Student: The target is ribosome-binding factor A from Helicobacter pylori: MNAHKERLESNLLELLQEALASLNDGELNSLSVTKVECSKGKHHAYVFVLSSDHKILSKLKKAEGLIRQFVLQASGWFKCPKLSFVLDNSLEKQLRLDAIFNEIAKGKGND

The starting design is a 93-residue minibinder: MSIEEFIEEALKKAEKLVSEEDLEMDKEMQGDEDEEEEMEIMLEIVKNIVVNKEEIEKRGKTLYRFYRYLESKGKNAEKYIKIAIDEAKKELN

Structure prediction before any mutation:
Amino acid sequence: MNAHKERLESNLLELLQEALASLNDGELNSLSVTKVECSKGKHHAYVFVLSSDHKILSKLKKAEGLIRQFVLQASGWFKCPKLSFVLDNSLEKQLRLDAIFNEIAKGKGND
Amino acid sequence: MSIEEFIEEALKKAEKLVSEEDLEMDKEMQGDEDEEEEMEIMLEIVKNIVVNKEEIEKRGKTLYRFYRYLESKGKNAEKYIKIAIDEAKKELN
């Protein structure tokens, strides 16, 4: 049943958002977690963060241990999956598409 | 109070605090641990309880959840606890 996996991913997302907010790094503590995908039964999770700045990935990787420790302490879980941080640039893509459509609309009116 | 008595108290308190939903989610989140990984997890939990005695409710919940997880896999969680306590005693001495 996928309901347990979805609840686990939702719980982990909430905990990760709290973990990031707890960091003393202004670039990391303002990030939004948009999605968490856990492998079934498991050891690994993809954590999507809303950003277009690839430099934050190295900072997140360095902070993974602290983030996982926060999750364990806050949740009462005996294991936190290993985290792979991925940029969610869907907002940037949507804004780029909107800009293209706006230019097309202006071209219609200006021709 | 002995480490064994402290651990038993932690489990007793935690039983009242951990829900069946939490236990089901533990099954979903963990899976392919071999016995070495299971022992490493138990060692860390027990050491944290011994070091952070003031957080017995929080640390005890983690121990109880792992205890129930091991039992759900057909493992003898008490054996893992006894080994972890023995290792913790060595590090304290």
């Amino acid at each position: 049943m996928n309901a347990h996996k979805e609840r686990l991913e939702s719980n982990l997302l909430e905990l990760l958002q709290e973990a990031l907010a707890s960091l003393n790094d202004g670039e990391l503590n303002s990030l939004s977690v948009t999605k968490v995908e856990c492998s079934k039964g498991k050891h690994h999770a993809y954590v999507f963060v809303l950003s277009s700045d690839h430099k934050i990935l190295s900072k997140l990787k360095k902070a993974e241990g602290l983030i996982r420790q926060f999750v364990l302490q806050a949740s009462g879980w005996f294991k936190c999956p290993k985290l792979s941080f991925v940029l969610d640039n869907s907002l940037e893509k949507q804004l780029r598409l909107d800009a293209i459509f706006n230019e097309i609309a202006k071209g219609k009116g200006n021709d | 109070m002995s480490i064994e008595e402290f651990i038993e108290e932690a489990l007793k308190k935690a039983e009242k605090l951990v829900s069946e939903e939490d236990l089901e989610m533990d099954k979903e989140m963990q899976g392919d641990e071999d016995e070495e990984e299971e022992m490493e997890i138990m060692l860390e939990i027990v050491k944290n309880i011994v070091v952070n005695k003031e957080e017995i409710e929080k640390r005890g919940k983690t121990l109880y959840r792992f205890y129930r997880y091991l039992e759900s896999k057909g493992k003898n969680a008490e054996k893992y606890i006894k080994i972890a306590i023995d290792e913790a005693k060595k590090e304290l001495n």

Where do they meet?

Tutor: Binder helix 2 and the following loop lie against target H4, R7 and L8, while binder helix 4 follows target Q73 through F78. Several binder side chains surround that F78, and binder E21 and E33 form salt bridges with target R7 and K79, respectively. All structures and binding outcomes here are computed, with no experiment behind them.

Student: Call the best design so far the template. Would M to F at position 29, Q to Y at position 30 and E to K at position 33 hurt its binding?

Tutor: Yes, they're predicted to hurt. In the template, these residues meet target L8, F78 and K79, respectively. The mutant can't be placed reliably, though a lysine facing K79 plausibly turns attraction into repulsion.

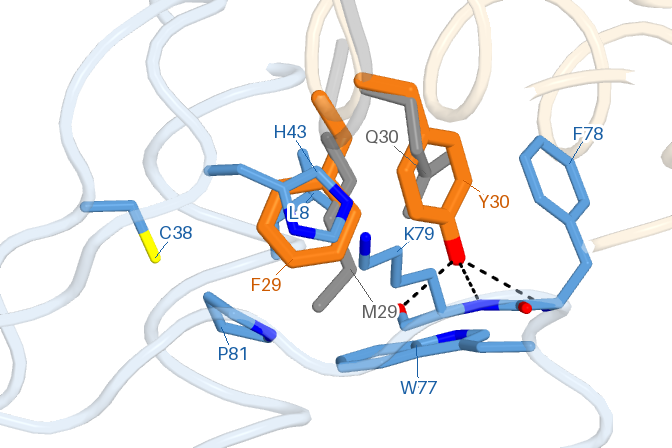
Edits M to F at position 29 and Q to Y at position 30 near target L8 and F78, with old side chains gray, new ones orange and target residues blue. Throughout, dashed lines are the polar contacts of just the one model drawn; some don't hold up in repeat predictions, and the text doesn't count them.

Student: Any binding benefit from E to Y at position 33 and R to Y at position 59?

Tutor: None; they're a predicted liability. Binder Y33 rests against target H43, F78 and K79 but gives up the salt bridge, which packing may not repay. Position 59 only grazes target Q73 either way.

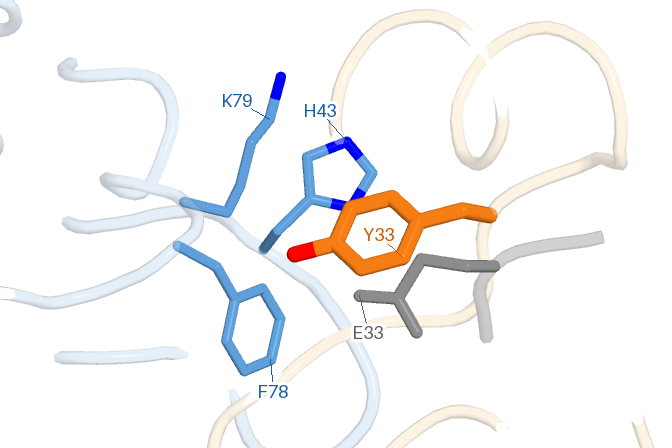
Edit E to Y at position 33, with target H43, F78 and K79.

Student: Which binds more tightly, the template or a mutant with M to E at position 25 and G to D at position 31?

Tutor: Neither; they're predicted to be about equal, so the template stays. Binder E25 loses methionine's packing against target R7 and L8, while binder D31 hydrogen-bonds to the backbone of target G41. The R7 salt bridge passes from binder E21 to E28. Gains and losses may cancel.

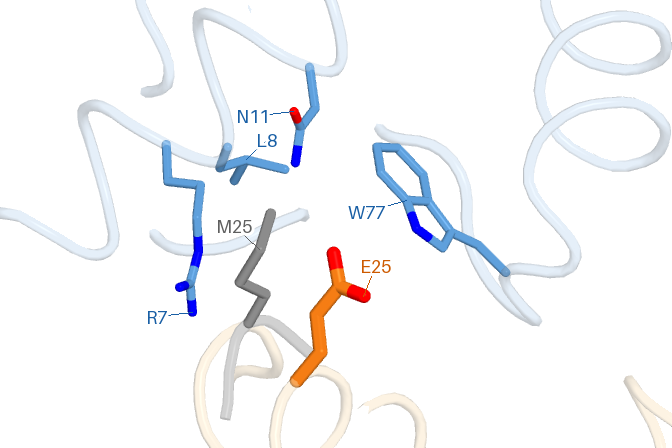
Edit M to E at position 25, with target R7, L8 and N11.

Student: Better, worse or tie: E to R at position 21, M to F at position 29 and K to H at position 58?

Tutor: Worse, by prediction. The original residues contact target R7, L8 and Q73. The mutant's placement is uncertain, but binder R21 might repel R7.

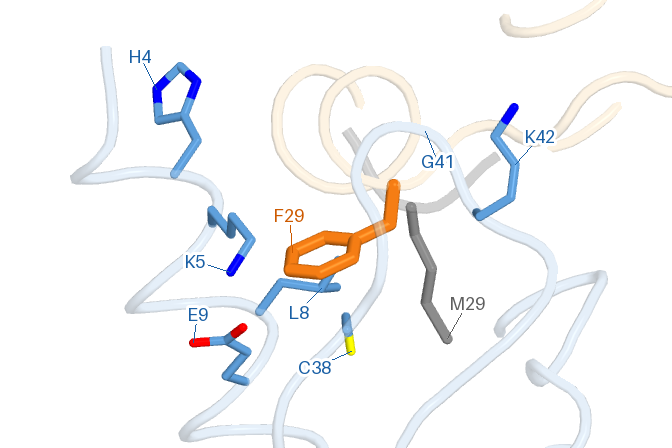
Edit M to F at position 29, overlaid on the template's pose near target K5 and L8.

Student: Would E to F at position 28, Q to T at position 30 and R to D at position 65 weaken binding?

Tutor: Yes, that's expected. Template E28 touches target H4, Q30 and R65 flank target F78, and R65 hydrogen-bonds to the backbone of target S75. No dependable pose emerges; aspartate probably can't replace arginine's reach or donate that bond.

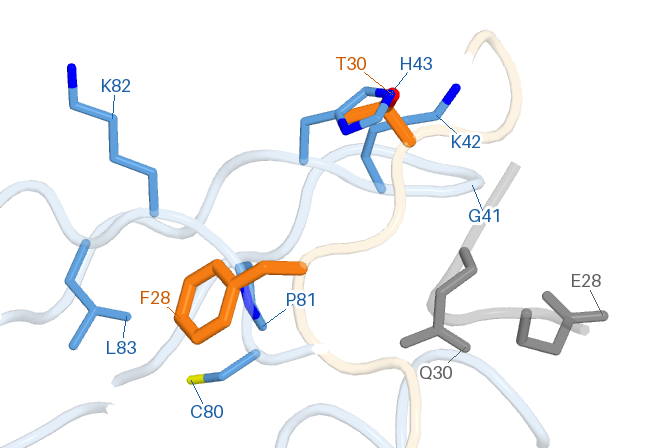
Edits E to F at position 28 and Q to T at position 30, overlaid on the template's pose near target K42 and P81.

Student: Anything gained from E to A at position 21 and I to V at position 41?

Tutor: No, predicted binding suffers. Alanine can't keep the salt bridge to target R7, and valine offers target F78 less surface. Either could matter, but the new contacts are unresolved.

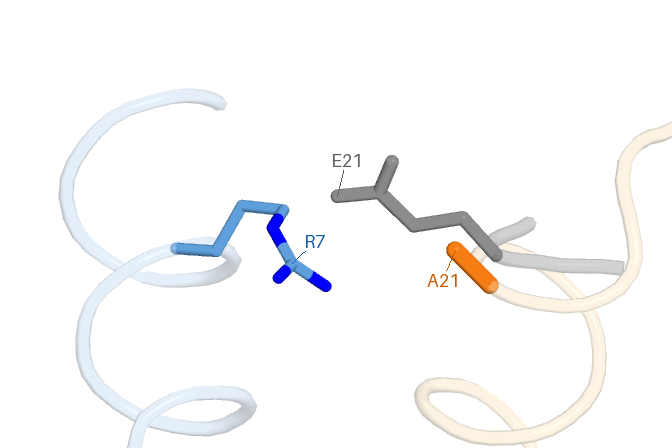
Edit E to A at position 21, with target R7.

Student: Compare the template with E to V at position 28, M to L at position 29 and I to V at position 41. Which holds tighter?

Tutor: The template, as modelled. Its residues there touch target H4, L8 and F78. Shorter replacements may not reach them, though the mutant has no trustworthy pose to check.

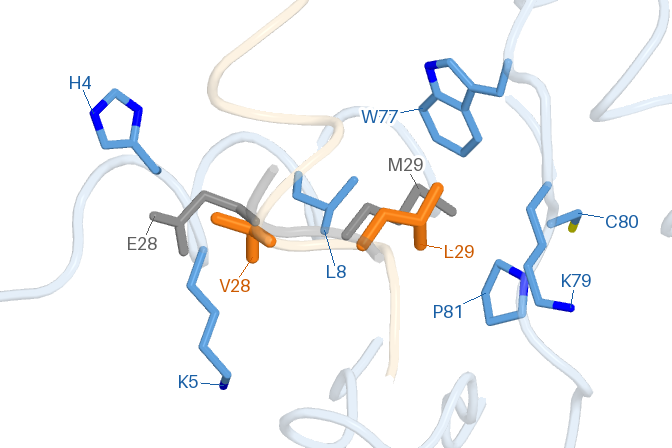
Edits M to L at position 29 and E to V at position 28, with target H4, L8 and W77.

Student: How would you tag E to Q at position 21, M to E at position 29 and G to D at position 31?

Tutor: Worse, in the prediction, with no clear binding arrangement. The edits remove a charge paired with target R7 and introduce one where methionine meets the hydrophobic target L8. Both could be costly.

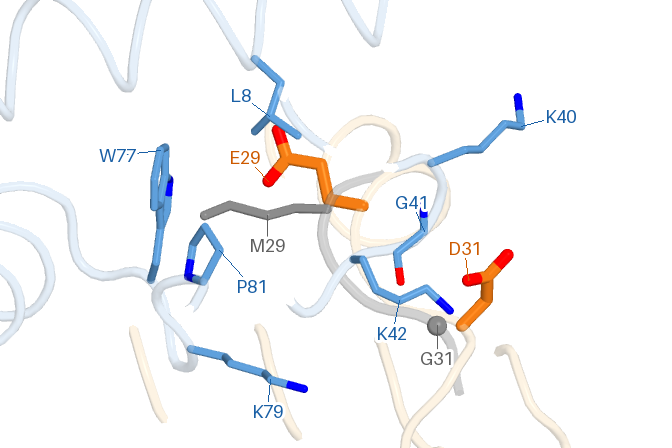
Edits M to E at position 29 and G to D at position 31, overlaid on the template's pose near target L8 and G41.

Student: Would M to E at position 25, K to I at position 61 and F to Q at position 66 hurt how the binder sticks?

Tutor: No, they're predicted to help, and this mutant becomes the template. Where methionine only packs, binder E25 forms a salt bridge with target R7, hydrogen-bonds to target N11 and W77, and lies against L8 and W77. Binder D22 also pairs with R7. Binder I61 just brushes target G76, and Q66 keeps contact with target F78. Glutamate seems to suit this partly polar patch, but the same edit lacks these contacts in the earlier tie, so it can't take sole credit.

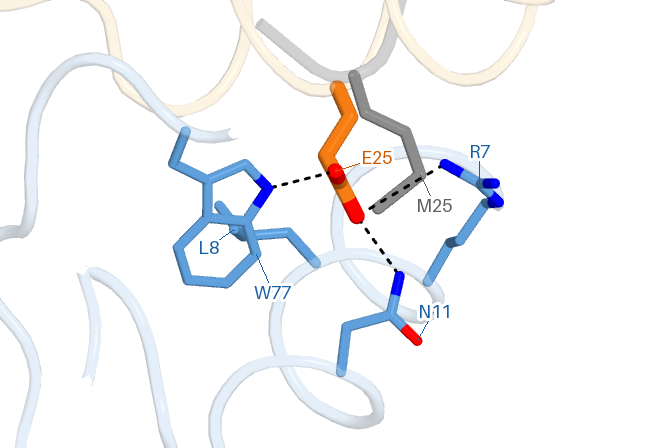
Edit M to E at position 25, with target R7, L8, N11 and W77.

Student: Any benefit from E to D at position 25, D to E at position 26 and Q to E at position 66?

Tutor: None; they're a large predicted liability, and the pose is uncertain. Aspartate may fall short of target R7, N11 and W77, while the other edits alter packing and charge around target F78.

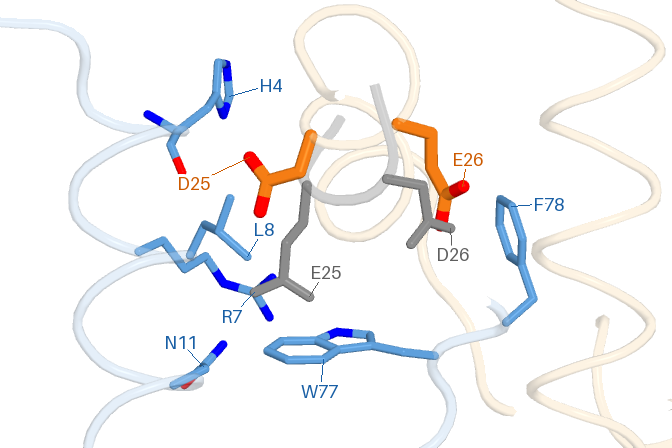
Edits E to D at position 25 and D to E at position 26, overlaid on the template's pose near target R7, W77 and F78.

Student: Which binds better, the template or a mutant with E to D at position 25 and R to E at position 65?

Tutor: The template, by a wide computed margin. The mutant can't be positioned with confidence. Shortening binder E25 is again suspect, but so is losing binder R65, which covers target G76 and F78.

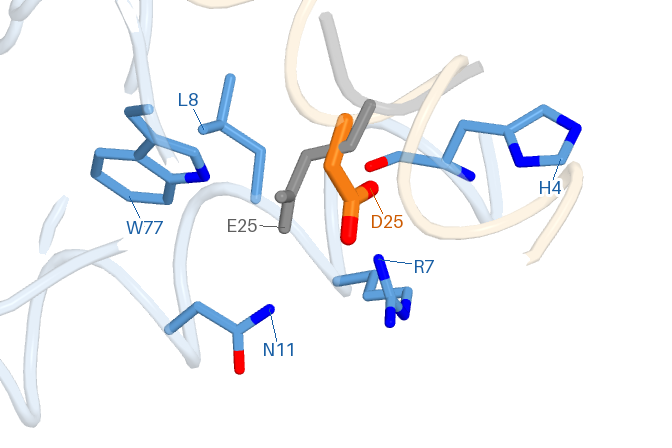
Edit E to D at position 25, overlaid on the template's pose near target R7, N11 and W77.

Student: Better, worse or tie for D to S at position 26 and E to Y at position 33?

Tutor: Far worse, as predicted. Template D26 leans on target F78, and E33 pairs with target K79. Disturbing both may loosen the hold on that loop, though no reliable pose shows it.

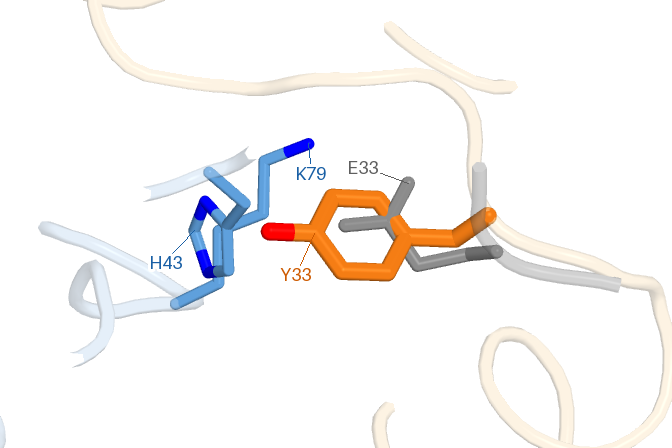
Edit E to Y at position 33, overlaid on the template's pose near target H43 and K79.

Student: Would Q to Y at position 30 and T to R at position 62 hurt?

Tutor: Yes, modelled binding weakens. Both larger residues gain contacts, Y30 bonding to the target backbone at K79 and R62 at W77. But threonine's hydrogen bond to target G76 goes, and binder helix 2 loses contacts with target R7 and L8. Added bulk may shift the binder.

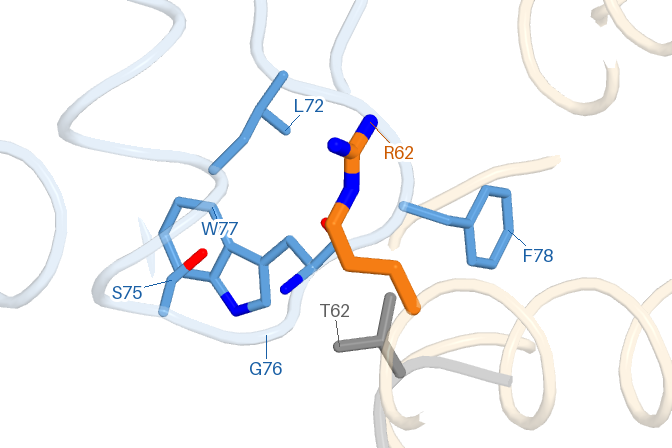
Edit T to R at position 62, with target L72, G76, W77 and F78.

Student: Any benefit from D to E at position 22 and I to Y at position 61?

Tutor: None; the predicted loss is large. Binder Y61 settles against target G76, but E22 loses aspartate's salt bridge to target R7, and binder E25 leaves target L8. Keeping the charge apparently doesn't guarantee keeping the pairing.

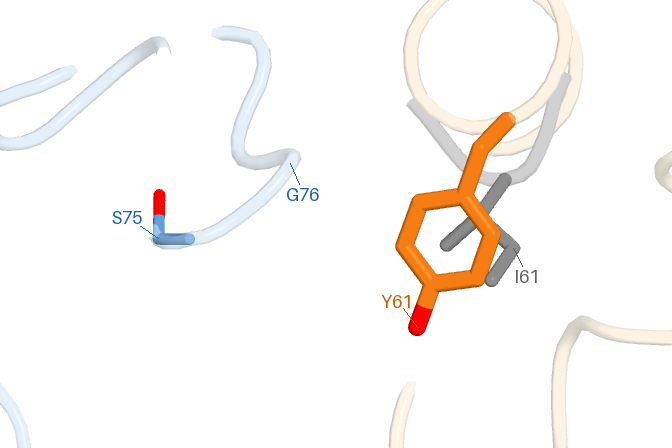
Edit I to Y at position 61, with target S75 and G76.

Student: Compare the template with D to P at position 26, E to Q at position 33 and I to L at position 61. Which binds more tightly?

Tutor: The template is predicted to, by far. The mutant's contacts are unknown, but proline may distort binder helix 2 beside target F78, and glutamine can't form the salt bridge to target K79.

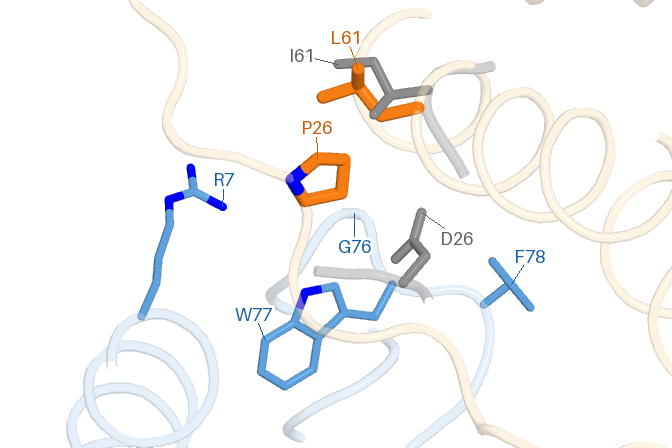
Edits D to P at position 26 and I to L at position 61, overlaid on the template's pose near target G76 and F78.

Student: What tag fits E to Q at position 24, M to Q at position 29 and K to I at position 58?

Tutor: Worse, as computed. Binder Q29 gains a backbone hydrogen bond with target K42 but loses methionine's contact with target W77. Binder Q24 lets go of target H4, and I58 can't make lysine's bond to the backbone of target Q73. The losses seem to dominate.

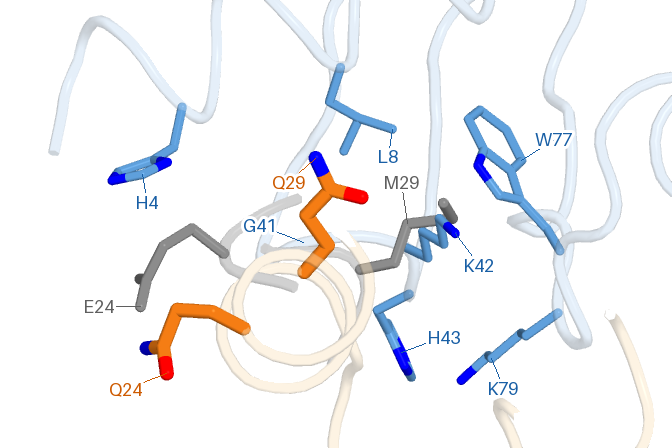
Edits M to Q at position 29 and E to Q at position 24, with target H4, L8 and K42.

Student: Would E to I at position 33 and Q to F at position 66 harm binding?

Tutor: Yes, they're predicted to. Either residue at 66 touches target F78. Binder I33 packs against target F78 and K79, and binder E37 takes over the K79 salt bridge, so the contacts don't clearly explain the loss.

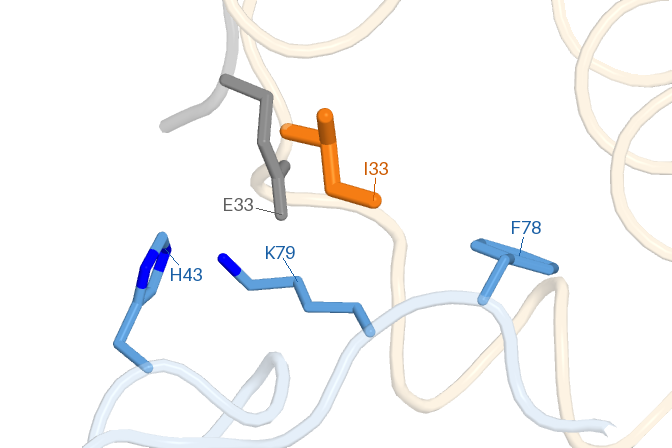
Edit E to I at position 33, with target H43, F78 and K79.

Student: Any binding benefit from E to A at position 24 and Q to P at position 30?

Tutor: Yes, a large predicted benefit, and this mutant becomes the template. Binder A24 still touches target H4. Where Q30 only skims the surface, P30 nestles against target C38, H44 and P81. Its compact ring may fit that patch and stiffen the binder's loop, though neither edit is tested alone.

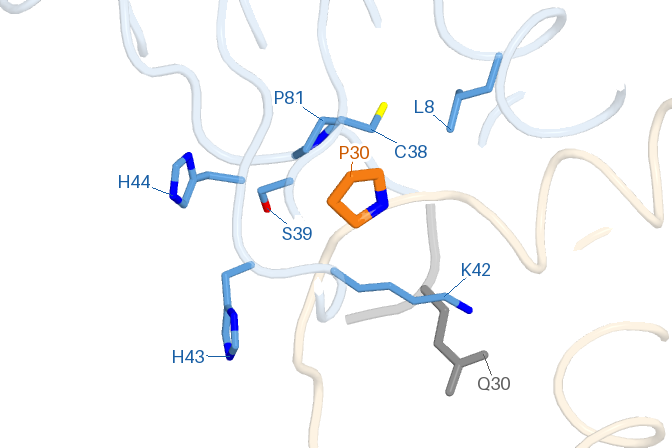
Edit Q to P at position 30 near target C38, H44 and P81, with the old binder overlaid on the new pose.

Student: Which design is best overall?

Tutor: This template, predicted to bind far better than the start. It carries A24, E25, P30, I61 and Q66: MSIEEFIEEALKKAEKLVSEEDLAEDKEMPGDEDEEEEMEIMLEIVKNIVVNKEEIEKRGITLYRQYRYLESKGKNAEKYIKIAIDEAKKELN

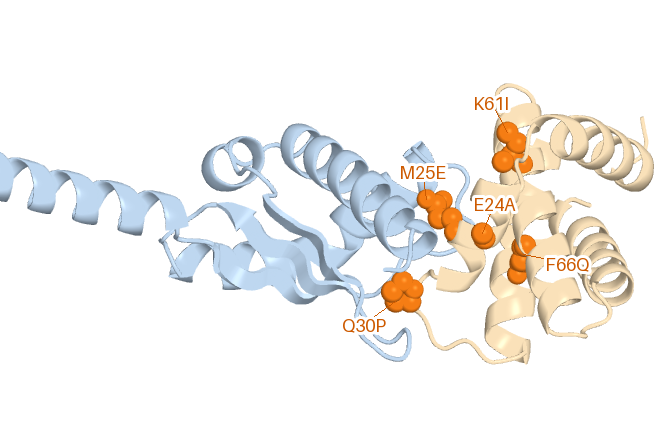
The final complex, with the target pale blue, the binder pale orange and side chains that differ from the start as orange spheres.

Student: So what does this target want from a binder?

Tutor: The predictions favor acidic side chains of the right reach: binder D22 and E25 at target R7, with E25 also bonding to target N11 and W77, and binder E33 at target K79. In the binder's loop, they favor flexible, hydrophobic M29 against target L8 and W77, and compact P30 against target C38, H44 and P81. Small A24 suffices beside target H4.

Target F78 stays enclosed by binder D26, I41, I45, T62, R65, Q66 and Y69, while binder K58, R59 and T62 offer hydrogen bonds to the nearby target backbone.

The predictions disfavor mutants that shorten binder E25, replace D26 or M29, remove the acid at 21 or 33, make 65 acidic, or put tyrosine at 30. Every mutant combines edits, so these preferences for single positions remain inferences.